Side-chain requirements for a nanobody against a RelE/ParE family toxin

A glutamate, set between a leucine and an alanine on one helix, marked the site studied here on a type II toxin-antitoxin system RelE/ParE family toxin from Sandaracinus. The site extended from that helix onto nearby strands and loops, and the binder was a 125-residue nanobody. Nothing was measured in the laboratory: every structure and every outcome came from a prediction.

Target sequence, possibly a single domain of the toxin: MLRAKLTPRARGELTRITEWWRAERPSAPELVLDELEAALATLTTAPHLGVAYPRARPGTRRFLLTQTRFHVDYAVRGGDLIVLSIWSSLRRHGPRLG

Starting nanobody: QVQLVESGGGSVQAGGSLRLSCAASGSTSSIRVFGWFRQAPGKEREGVAALFTKYGTTYYANSVKGRFTVSLDNAKNTVYLQMNSLKPEDTALYYCAALRLRLNGGGEADFSNYWGQGTQVTVSA

A model of the two together, with the target as the first chain:
């Protein structure tokens, strides 16, 4: 089983996304974090469930959080699953500033 | 603690169907994901399906999409894998897993993962 780690960029993106989500969706304020944690629990045991993303660097995979519509870009490096970025599939200008 | 018991495995001819069950007991309210995994002799274990418990979202490996369906009966704390149009390459030991991950403030994760004993599925040509 892989260990999950976030890059500093991905951590910054997650902070901004969760703050934004809580403000915009007060009826389900933790949904992004809940969905991300479920996704990482899945991907650390089944990393191939994400789609290979050949236009990125080799070894990069992408997983869609289907409720919140954020992409999780990640790579497997050694025994680690490294989250490289988290960004909205619906808004191109969202968490890129992380 | 979570205990998982799989059942429903067996032998079937190609094109047939089986329904696997995974009964969960113990501290099940904290489980975020139920997953089905399989391992054929001499091969690495691979993920087959996942169900996110909070909203019922499902994910499937490409090799089983359209043929397998994962579902959860909350009243019985039982996860199912309906397997249709079975092929010889689906032959494997099938495991149920209960998965939980929490991110900490440092960008690292804590895990609580529980596994069943497995149930054998054999698909003959």
């Amino acid at each position: 089983m892989l260990r999950a780690k976030l890059t500093p960029r991905a951590r910054g993106e997650l902070t901004r996304i969760t703050e934004w989500w809580r403000a915009e969706r007060p009826s389900a304020p933790e949904l992004v974090l809940d969905e991300l944690e479920a996704a990482l629990a899945t991907l650390t045991t089944a990393p191939h469930l994400g789609v290979a993303y050949p236009r990125a660097r080799p070894g990069t995979r992408r997983f869609l959080l289907t409720q919140t519509r954020f992409h999780v870009d990640y790579a497997v490096r050694g025994g680690d699953l490294i989250v490289l970025s988290i960004w909205s599939s619906l808004r191109r200008h969202g968490p890129r500033l992380g | 603690q979570v205990q998982l018991v799989e059942s429903g495995g067996g032998s079937v001819q190609a094109g047939g169907s089986l329904r696997l069950s995974c009964a969960a007991s113990g501290s099940t309210s904290s489980i975020r994901v139920f997953g089905w995994f399989r391992q054929a002799p001499g091969k690495e274990r691979e993920g087959v399906a996942a169900l996110f418990t909070k909203y019922g979202t499902t994910y499937y490996a490409n090799s089983v999409k359209g043929r397998f369906t994962v579902s959860l009966d909350n009243a019985k704390n039982t996860v199912y894998l309906q397997m249709n149009s079975l092929k010889p390459e689906d032959t494997a030991l099938y495991y149920c897993a209960a998965l939980r991950l929490r991110l900490n403030g440092g960008g690292e994760a804590d895990f609580s993962n529980y596994w069943g004993q497995g149930t054998q599925v054999t698909v003959s040509a």

Residues were numbered sequentially along each chain, without an antibody numbering scheme. All mutations were in the nanobody, and each mutant was built on and compared with the best design so far, called the template.

(1) Asparagine was put in place of Tyr55, a CDR2 residue that lay against target Leu31 and Gln67. The mutation was predicted to be highly deleterious. No reliable complex emerged, so the new contacts were unknown. A short amide probably could not replace the broad ring as a cover for the target's leucine.

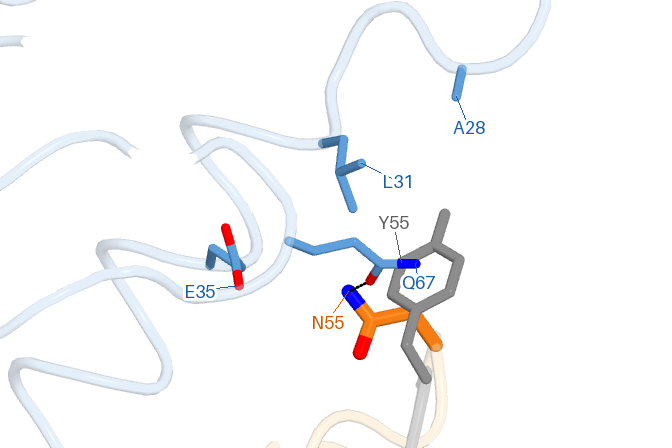
Asparagine in place of Tyr55 near target Leu31 and Gln67, with the old side chain in gray, the new one in orange and target residues in blue. In every panel, a dashed line is a polar contact in that particular model; only those that persist from model to model count as bonds in the text.

(2) Isoleucine was tried in place of Leu103 in CDR3. The leucine touched target Leu36, Glu37 and Leu40, and its backbone formed a hydrogen bond to Glu37. This was expected to reduce affinity greatly. Isoleucine kept only the packing against Glu37, and binder Leu99 parted from target Thr45. Branching next to the backbone may have kept the side chain from reaching the target leucines, despite its unchanged size.

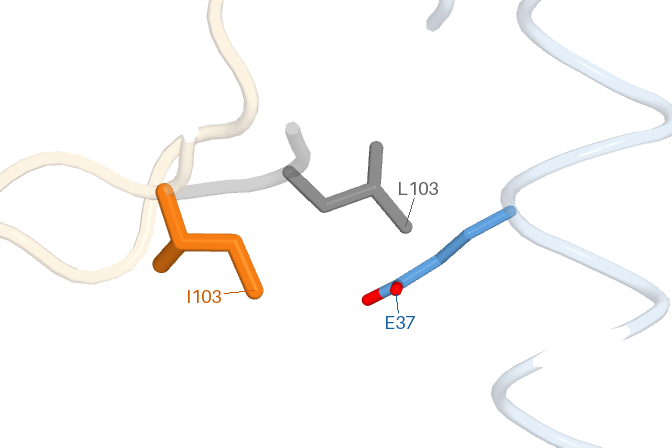
Isoleucine in place of Leu103 beside target Glu37, with the old binder laid onto the new pose.

(3) Asparagine went in place of Leu101, which rested on target Glu37, Leu40 and Ala41 from CDR3. The result was computed to be strongly unfavorable. Asparagine hydrogen-bonded to the Glu37 backbone and still touched Ala41, but both it and binder Leu103 lost target Leu40. The new hydrogen bond and some added packing elsewhere apparently did not make up for the lost hydrophobic cover.

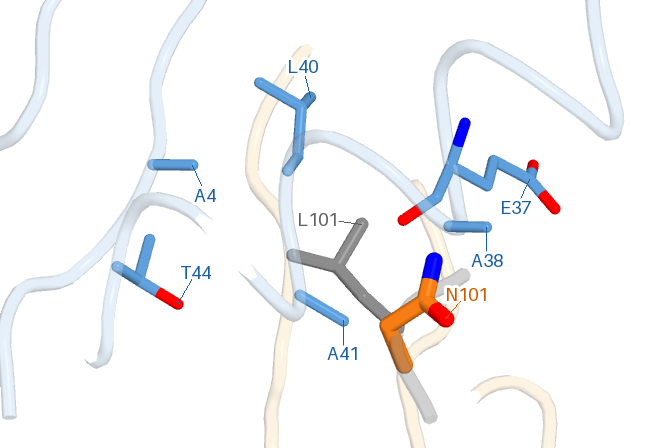
Asparagine in place of Leu101, shown with target Glu37, Leu40 and Ala41.

(4) This mutant carried tryptophan in place of Arg100, a CDR3 residue that only grazed target Ala41. It was expected to enhance affinity and became the template. Tryptophan made equally little contact, so direct packing did not explain the gain. Elsewhere, binder Arg32 met target Glu37, Glu108 met target Lys5, and the Gly106 backbone hydrogen-bonded to target Arg11, while Phe111 left target Thr44. The ring may have acted indirectly, by settling the loop.

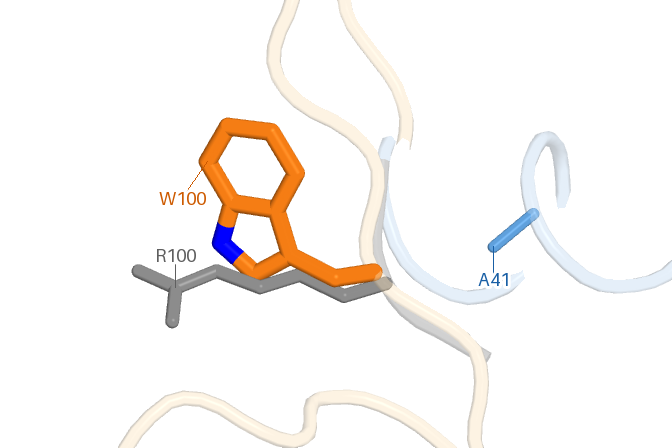
Tryptophan in place of Arg100 near target Ala41.

(5) Glutamine was introduced in place of Tyr59 in CDR2. The tyrosine lay on target Phe63 and Thr66 and made hydrogen bonds to Glu35 and the Thr66 backbone. The mutation was predicted to be severely damaging, and the binder could not be placed with confidence. Glutamine can also form hydrogen bonds, which suggested that the nonpolar surface facing Phe63 was the more important loss.

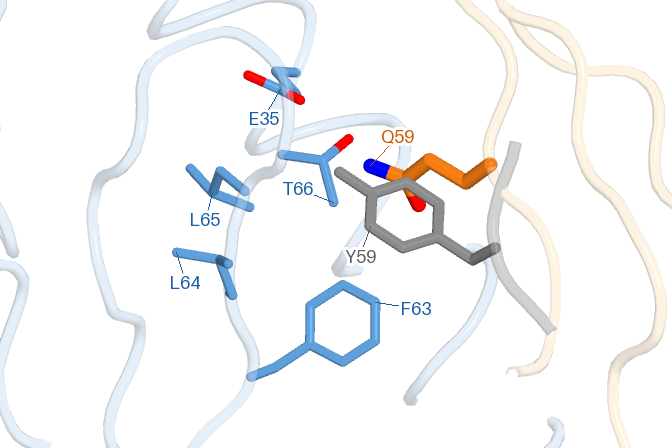
Glutamine in place of Tyr59, shown with target Glu35, Phe63 and Thr66.

(6) Tyrosine in place of Phe52 added a hydroxyl to a CDR2 ring seated on target Glu35, Ala38 and Ala39. It was expected to hurt considerably. The ring lost Ala39, and the links from binder Arg32 to target Glu37 and from Gly106 to target Arg11 disappeared. The alanine-lined surface probably offered the hydroxyl neither room nor a suitable partner.

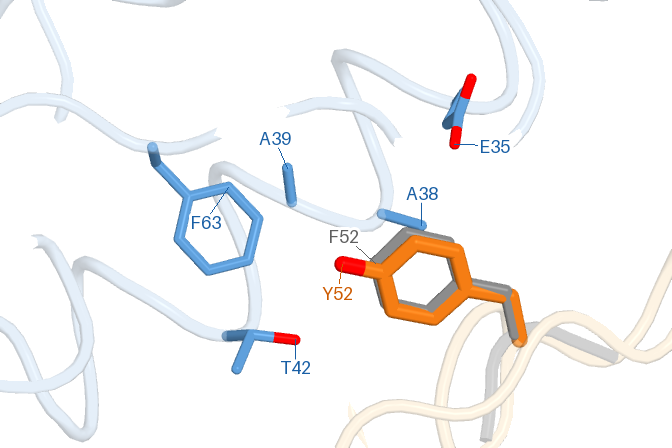
Tyrosine in place of Phe52 beside target Glu35, Ala38 and Ala39.

(7) Leucine was placed at the position of Glu108, a CDR3 residue lying along target Lys5. The effect was computed to be unfavorable. Leucine still touched Lys5, while binder Phe111 gained target Ala41 and Arg32 lost its packing on target Glu37. Although the glutamate had shown no salt bridge, its negative charge may have suited the neighboring lysine better.

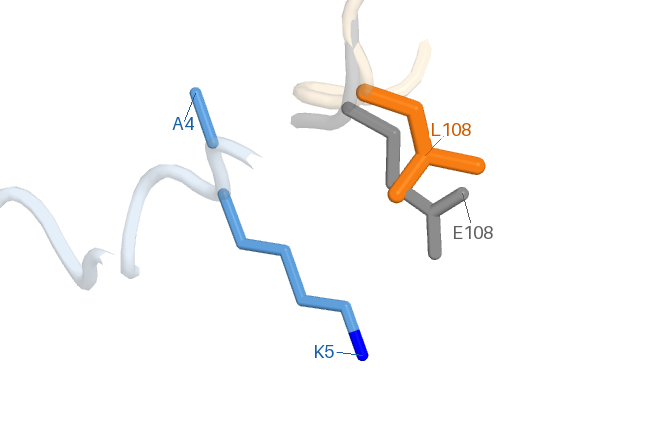
Leucine in place of Glu108 next to target Ala4 and Lys5.

(8) The mutation here was phenylalanine in place of Asn113, in CDR3, where the asparagine brushed target Met1 and Thr45. It was predicted to be highly deleterious, and no dependable binding arrangement was found. Such faint original contacts did not explain the loss, though a bulky ring might have disturbed the base of the loop.

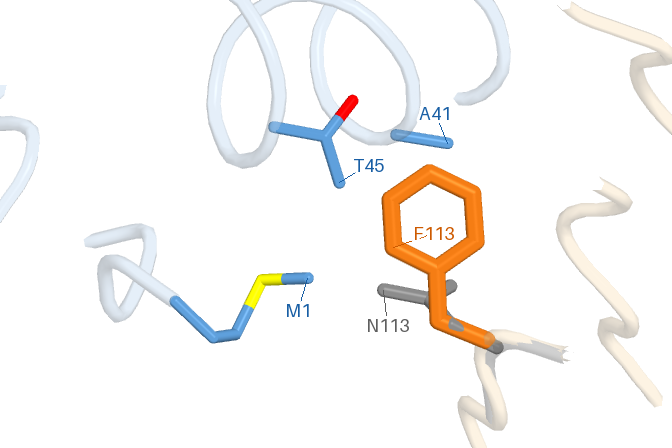
Phenylalanine in place of Asn113 near target Met1, Ala41 and Thr45, with the mutant laid onto the earlier design's pose.

(9) Aspartate was substituted in place of Gly105, which scarcely reached target Arg11 from CDR3. The change was predicted to be neutral and was not carried forward. The new residue hydrogen-bonded to Arg11 through its backbone, and binder Tyr59 gained a hydrogen bond to target Thr66. No salt bridge formed, so the added charge probably contributed little.

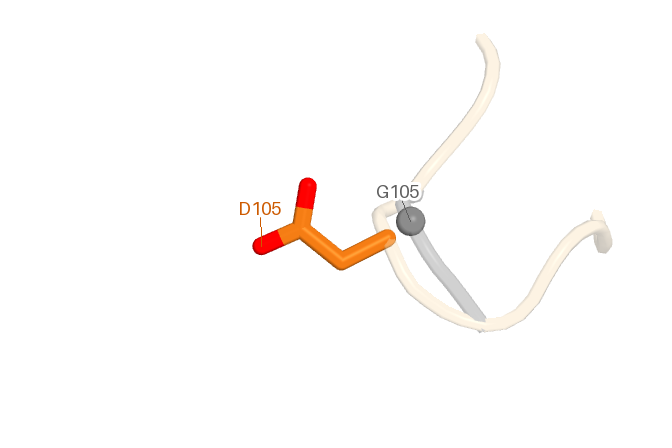
Aspartate in place of Gly105, with no target residue close enough to be drawn.

(10) Three mutations were combined: methionine in place of Val33 in CDR1, aspartate in place of Tyr55, and alanine in place of Asn113. Val33 touched target Ala38, Tyr55 now lay on target Leu31 and Asp34, and Asn113 skimmed target Met1 and Thr45. Together they were expected to reduce affinity sharply, and the modelled complex was too uncertain to interpret. Aspartate removed the ring, as in mutant 1, and could have repelled Asp34, but no single mutation could be blamed.

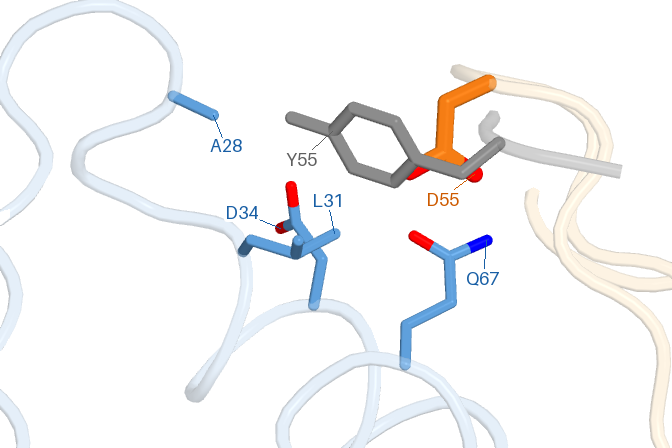
Aspartate in place of Tyr55, shown with target Leu31, Asp34 and Gln67.

(11) Valine was tested in place of Phe52, whose ring covered target Glu35, Ala38 and Ala39. This was computed to be very unfavorable. Valine reached only Ala38. Binder Phe37 also lost target Ala46 and Tyr59 lost its bond to the target Thr66 backbone, although Ala109 gained a backbone hydrogen bond with target Ala4. Taken with mutant 6, this suggested a need for a side chain both large and entirely nonpolar.

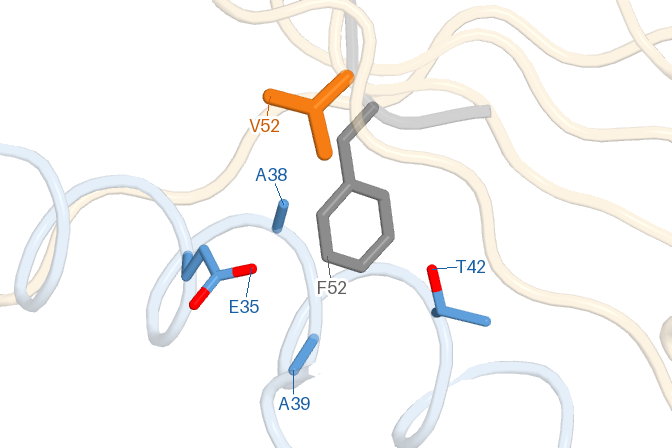
Valine in place of Phe52 beside target Glu35, Ala38 and Ala39.

(12) Phenylalanine was set in place of Leu103, which in this template contacted target Leu6, Leu36, Glu37 and Leu40 and retained its backbone bond to Glu37. The mutation was expected to hurt. Yet the ring preserved all these contacts and added target Leu14 and Leu33, while binder Gly106 lost its hydrogen bond to target Arg11. The wider packing did not account for the outcome; accommodating the ring may have strained the loop.

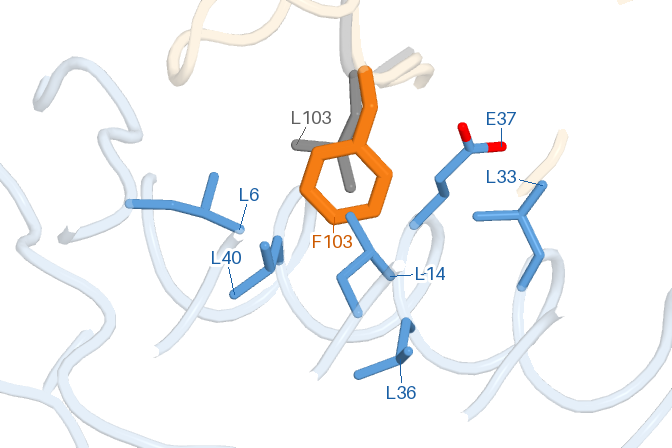
Phenylalanine in place of Leu103 among target Leu6, Leu14, Leu33, Leu36, Glu37 and Leu40.

(13) Glycine in place of Leu103 removed the side chain that met target Leu6, Leu36, Glu37 and Leu40. It was predicted to be severely damaging, and no trustworthy placement of the binder remained. Glycine presumably left the hydrophobic pocket empty and loosened the loop. Across the substitutions at this position, the pocket appeared to select for leucine's shape as well as its nonpolar character.

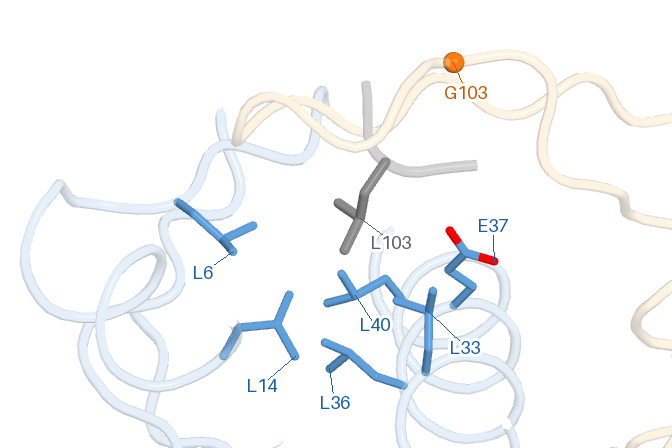
Glycine in place of Leu103 near target Leu6, Leu36, Glu37 and Leu40, with the mutant laid onto the earlier design's pose.

(14) Isoleucine was put in place of Tyr59, which touched target Phe63 and Thr66 and hydrogen-bonded to Glu35 and the Thr66 backbone. The mutation was predicted to be beneficial, and this mutant became the template. Isoleucine gave up the hydrogen bonds, kept Phe63 and reached target Leu49. Binder Phe52 lost its packing on target Glu35, and Thr57 its packing on target Gln67. The contrast with glutamine suggested that this patch rewarded nonpolar contact over hydrogen bonding.

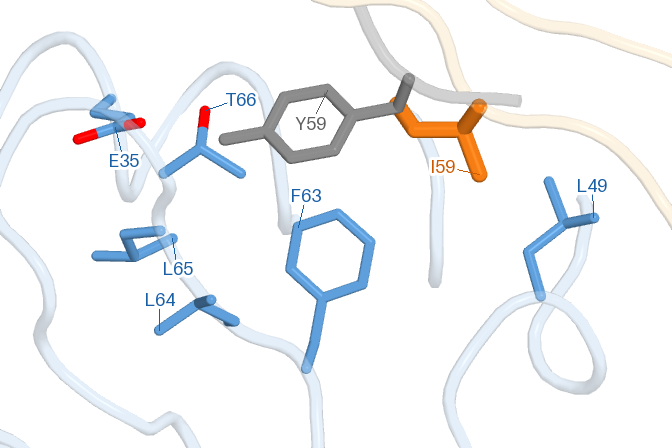
Isoleucine in place of Tyr59, shown with target Glu35, Leu49, Phe63 and Thr66.

(15) Proline was introduced in place of Arg102, a CDR3 residue resting against target Glu37. A large reduction in affinity was expected, and the complex could not be modelled convincingly. Proline removed a positive charge near the glutamate and restricted the backbone between binder Leu101 and Leu103, either of which could have been responsible.

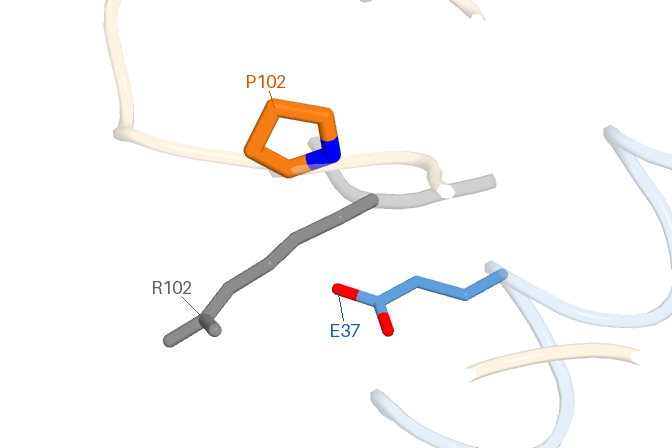
Proline in place of Arg102 beside target Glu37.

(16) This mutant combined asparagine in place of Arg32 in CDR1, valine in place of Ile59, and threonine in place of Gly106 in CDR3. Arg32 formed salt bridges with target Asp34 and Glu37, Ile59 touched target Leu49 and Phe63, and the Gly106 backbone bonded to target Arg11. The combination was predicted to be advantageous and was adopted as the template. Asparagine settled against target Ala38, valine kept both hydrophobic partners, and threonine only brushed Arg11. Binder Lys54 gained packing on target Asp34 and Phe111 on target Arg3, while Ala109 formed a backbone hydrogen bond with target Ala4. No mutation could be credited alone, but the Arg32 salt bridges appeared dispensable in this setting.

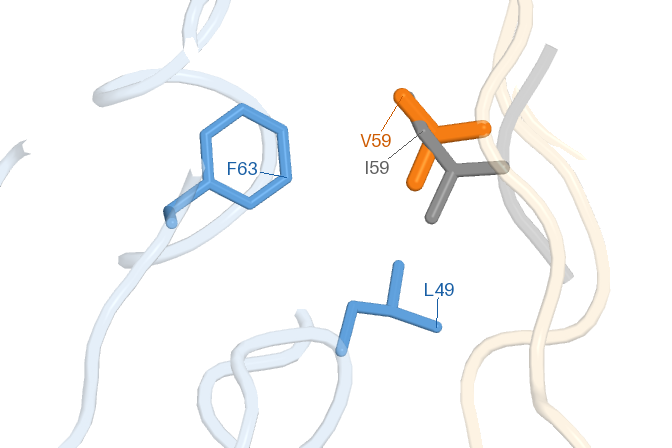
Valine in place of Ile59 beside target Leu49 and Phe63.

(17) CDR3 received lysine in place of Leu101, asparagine in place of Gly105, and tryptophan in place of Asn113. Leu101 lay on target Glu37, Leu40 and Ala41, Gly105 grazed target Arg11, and Asn113 touched target Met1. The set was computed to be strongly unfavorable. The binder shifted on the target: lysine made only glancing contact with Asp34 and Glu37, asparagine had no stable partner, and tryptophan packed against and hydrogen-bonded to Thr45. Binder Asn32 and Val33 both left target Ala38. The loss echoed mutants 3 and 8, although the individual effects could not be separated.

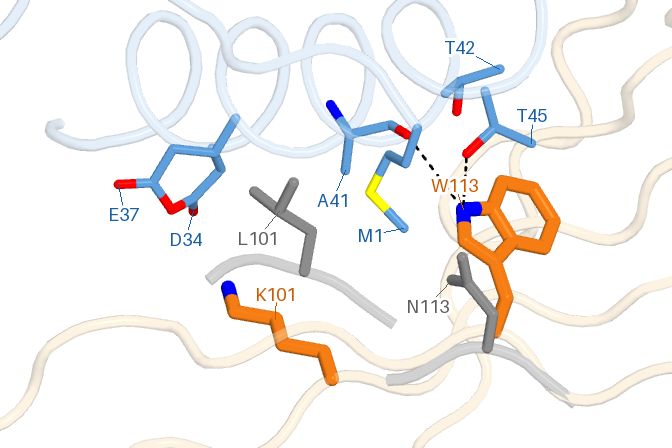
Lysine in place of Leu101 and tryptophan in place of Asn113 near target Met1, Asp34, Glu37 and Thr45, with the old binder laid onto the new pose.

The best design was mutant 16, which differed from the start by Asn32, Val59, Trp100 and Thr106. Its interface was modelled with confidence, and it was predicted to bind far better than the starting nanobody.

Final sequence: QVQLVESGGGSVQAGGSLRLSCAASGSTSSINVFGWFRQAPGKEREGVAALFTKYGTTVYANSVKGRFTVSLDNAKNTVYLQMNSLKPEDTALYYCAALWLRLNGTGEADFSNYWGQGTQVTVSA

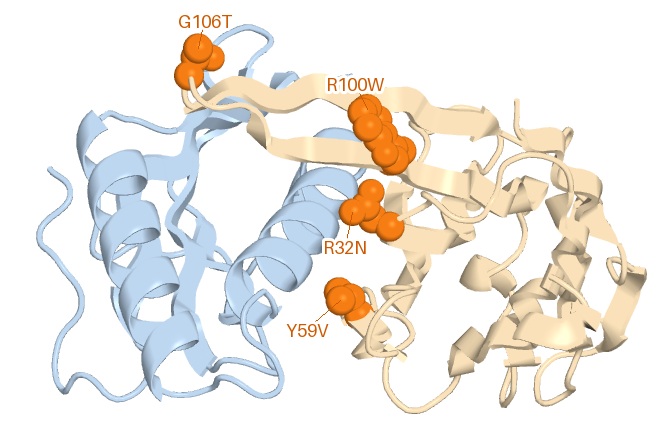
The whole final complex, with the target in pale blue, the binder in pale orange and the side chains that differ from the start as orange spheres.

The predictions favored a binder that covered the target helix with closely fitted nonpolar side chains. Leucines were preferred at binder positions 101 and 103, around target Leu36, Glu37, Leu40 and Ala41, with phenylalanine at 52 over Ala38 and Ala39 and tyrosine at 55 against Leu31. Position 59 did best with a branched aliphatic residue facing target Leu49 and Phe63, and tryptophan was favored at 100 despite little direct contact. The best model also held a salt bridge from binder Lys54 to target Asp34, and backbone hydrogen bonds from Gly107 and Ala109 to the target strand at Leu6 and Ala4, though none of these was tested directly.

The predictions argued against small or flexible polar residues at binder positions 55, 59 and 101, against departing from the shapes of Phe52 and Leu103, and against proline at 102, leucine at 108 or a bulky ring at 113. On this target, a close hydrophobic fit was generally predicted to matter more than added hydrogen bonds or sheer side-chain size.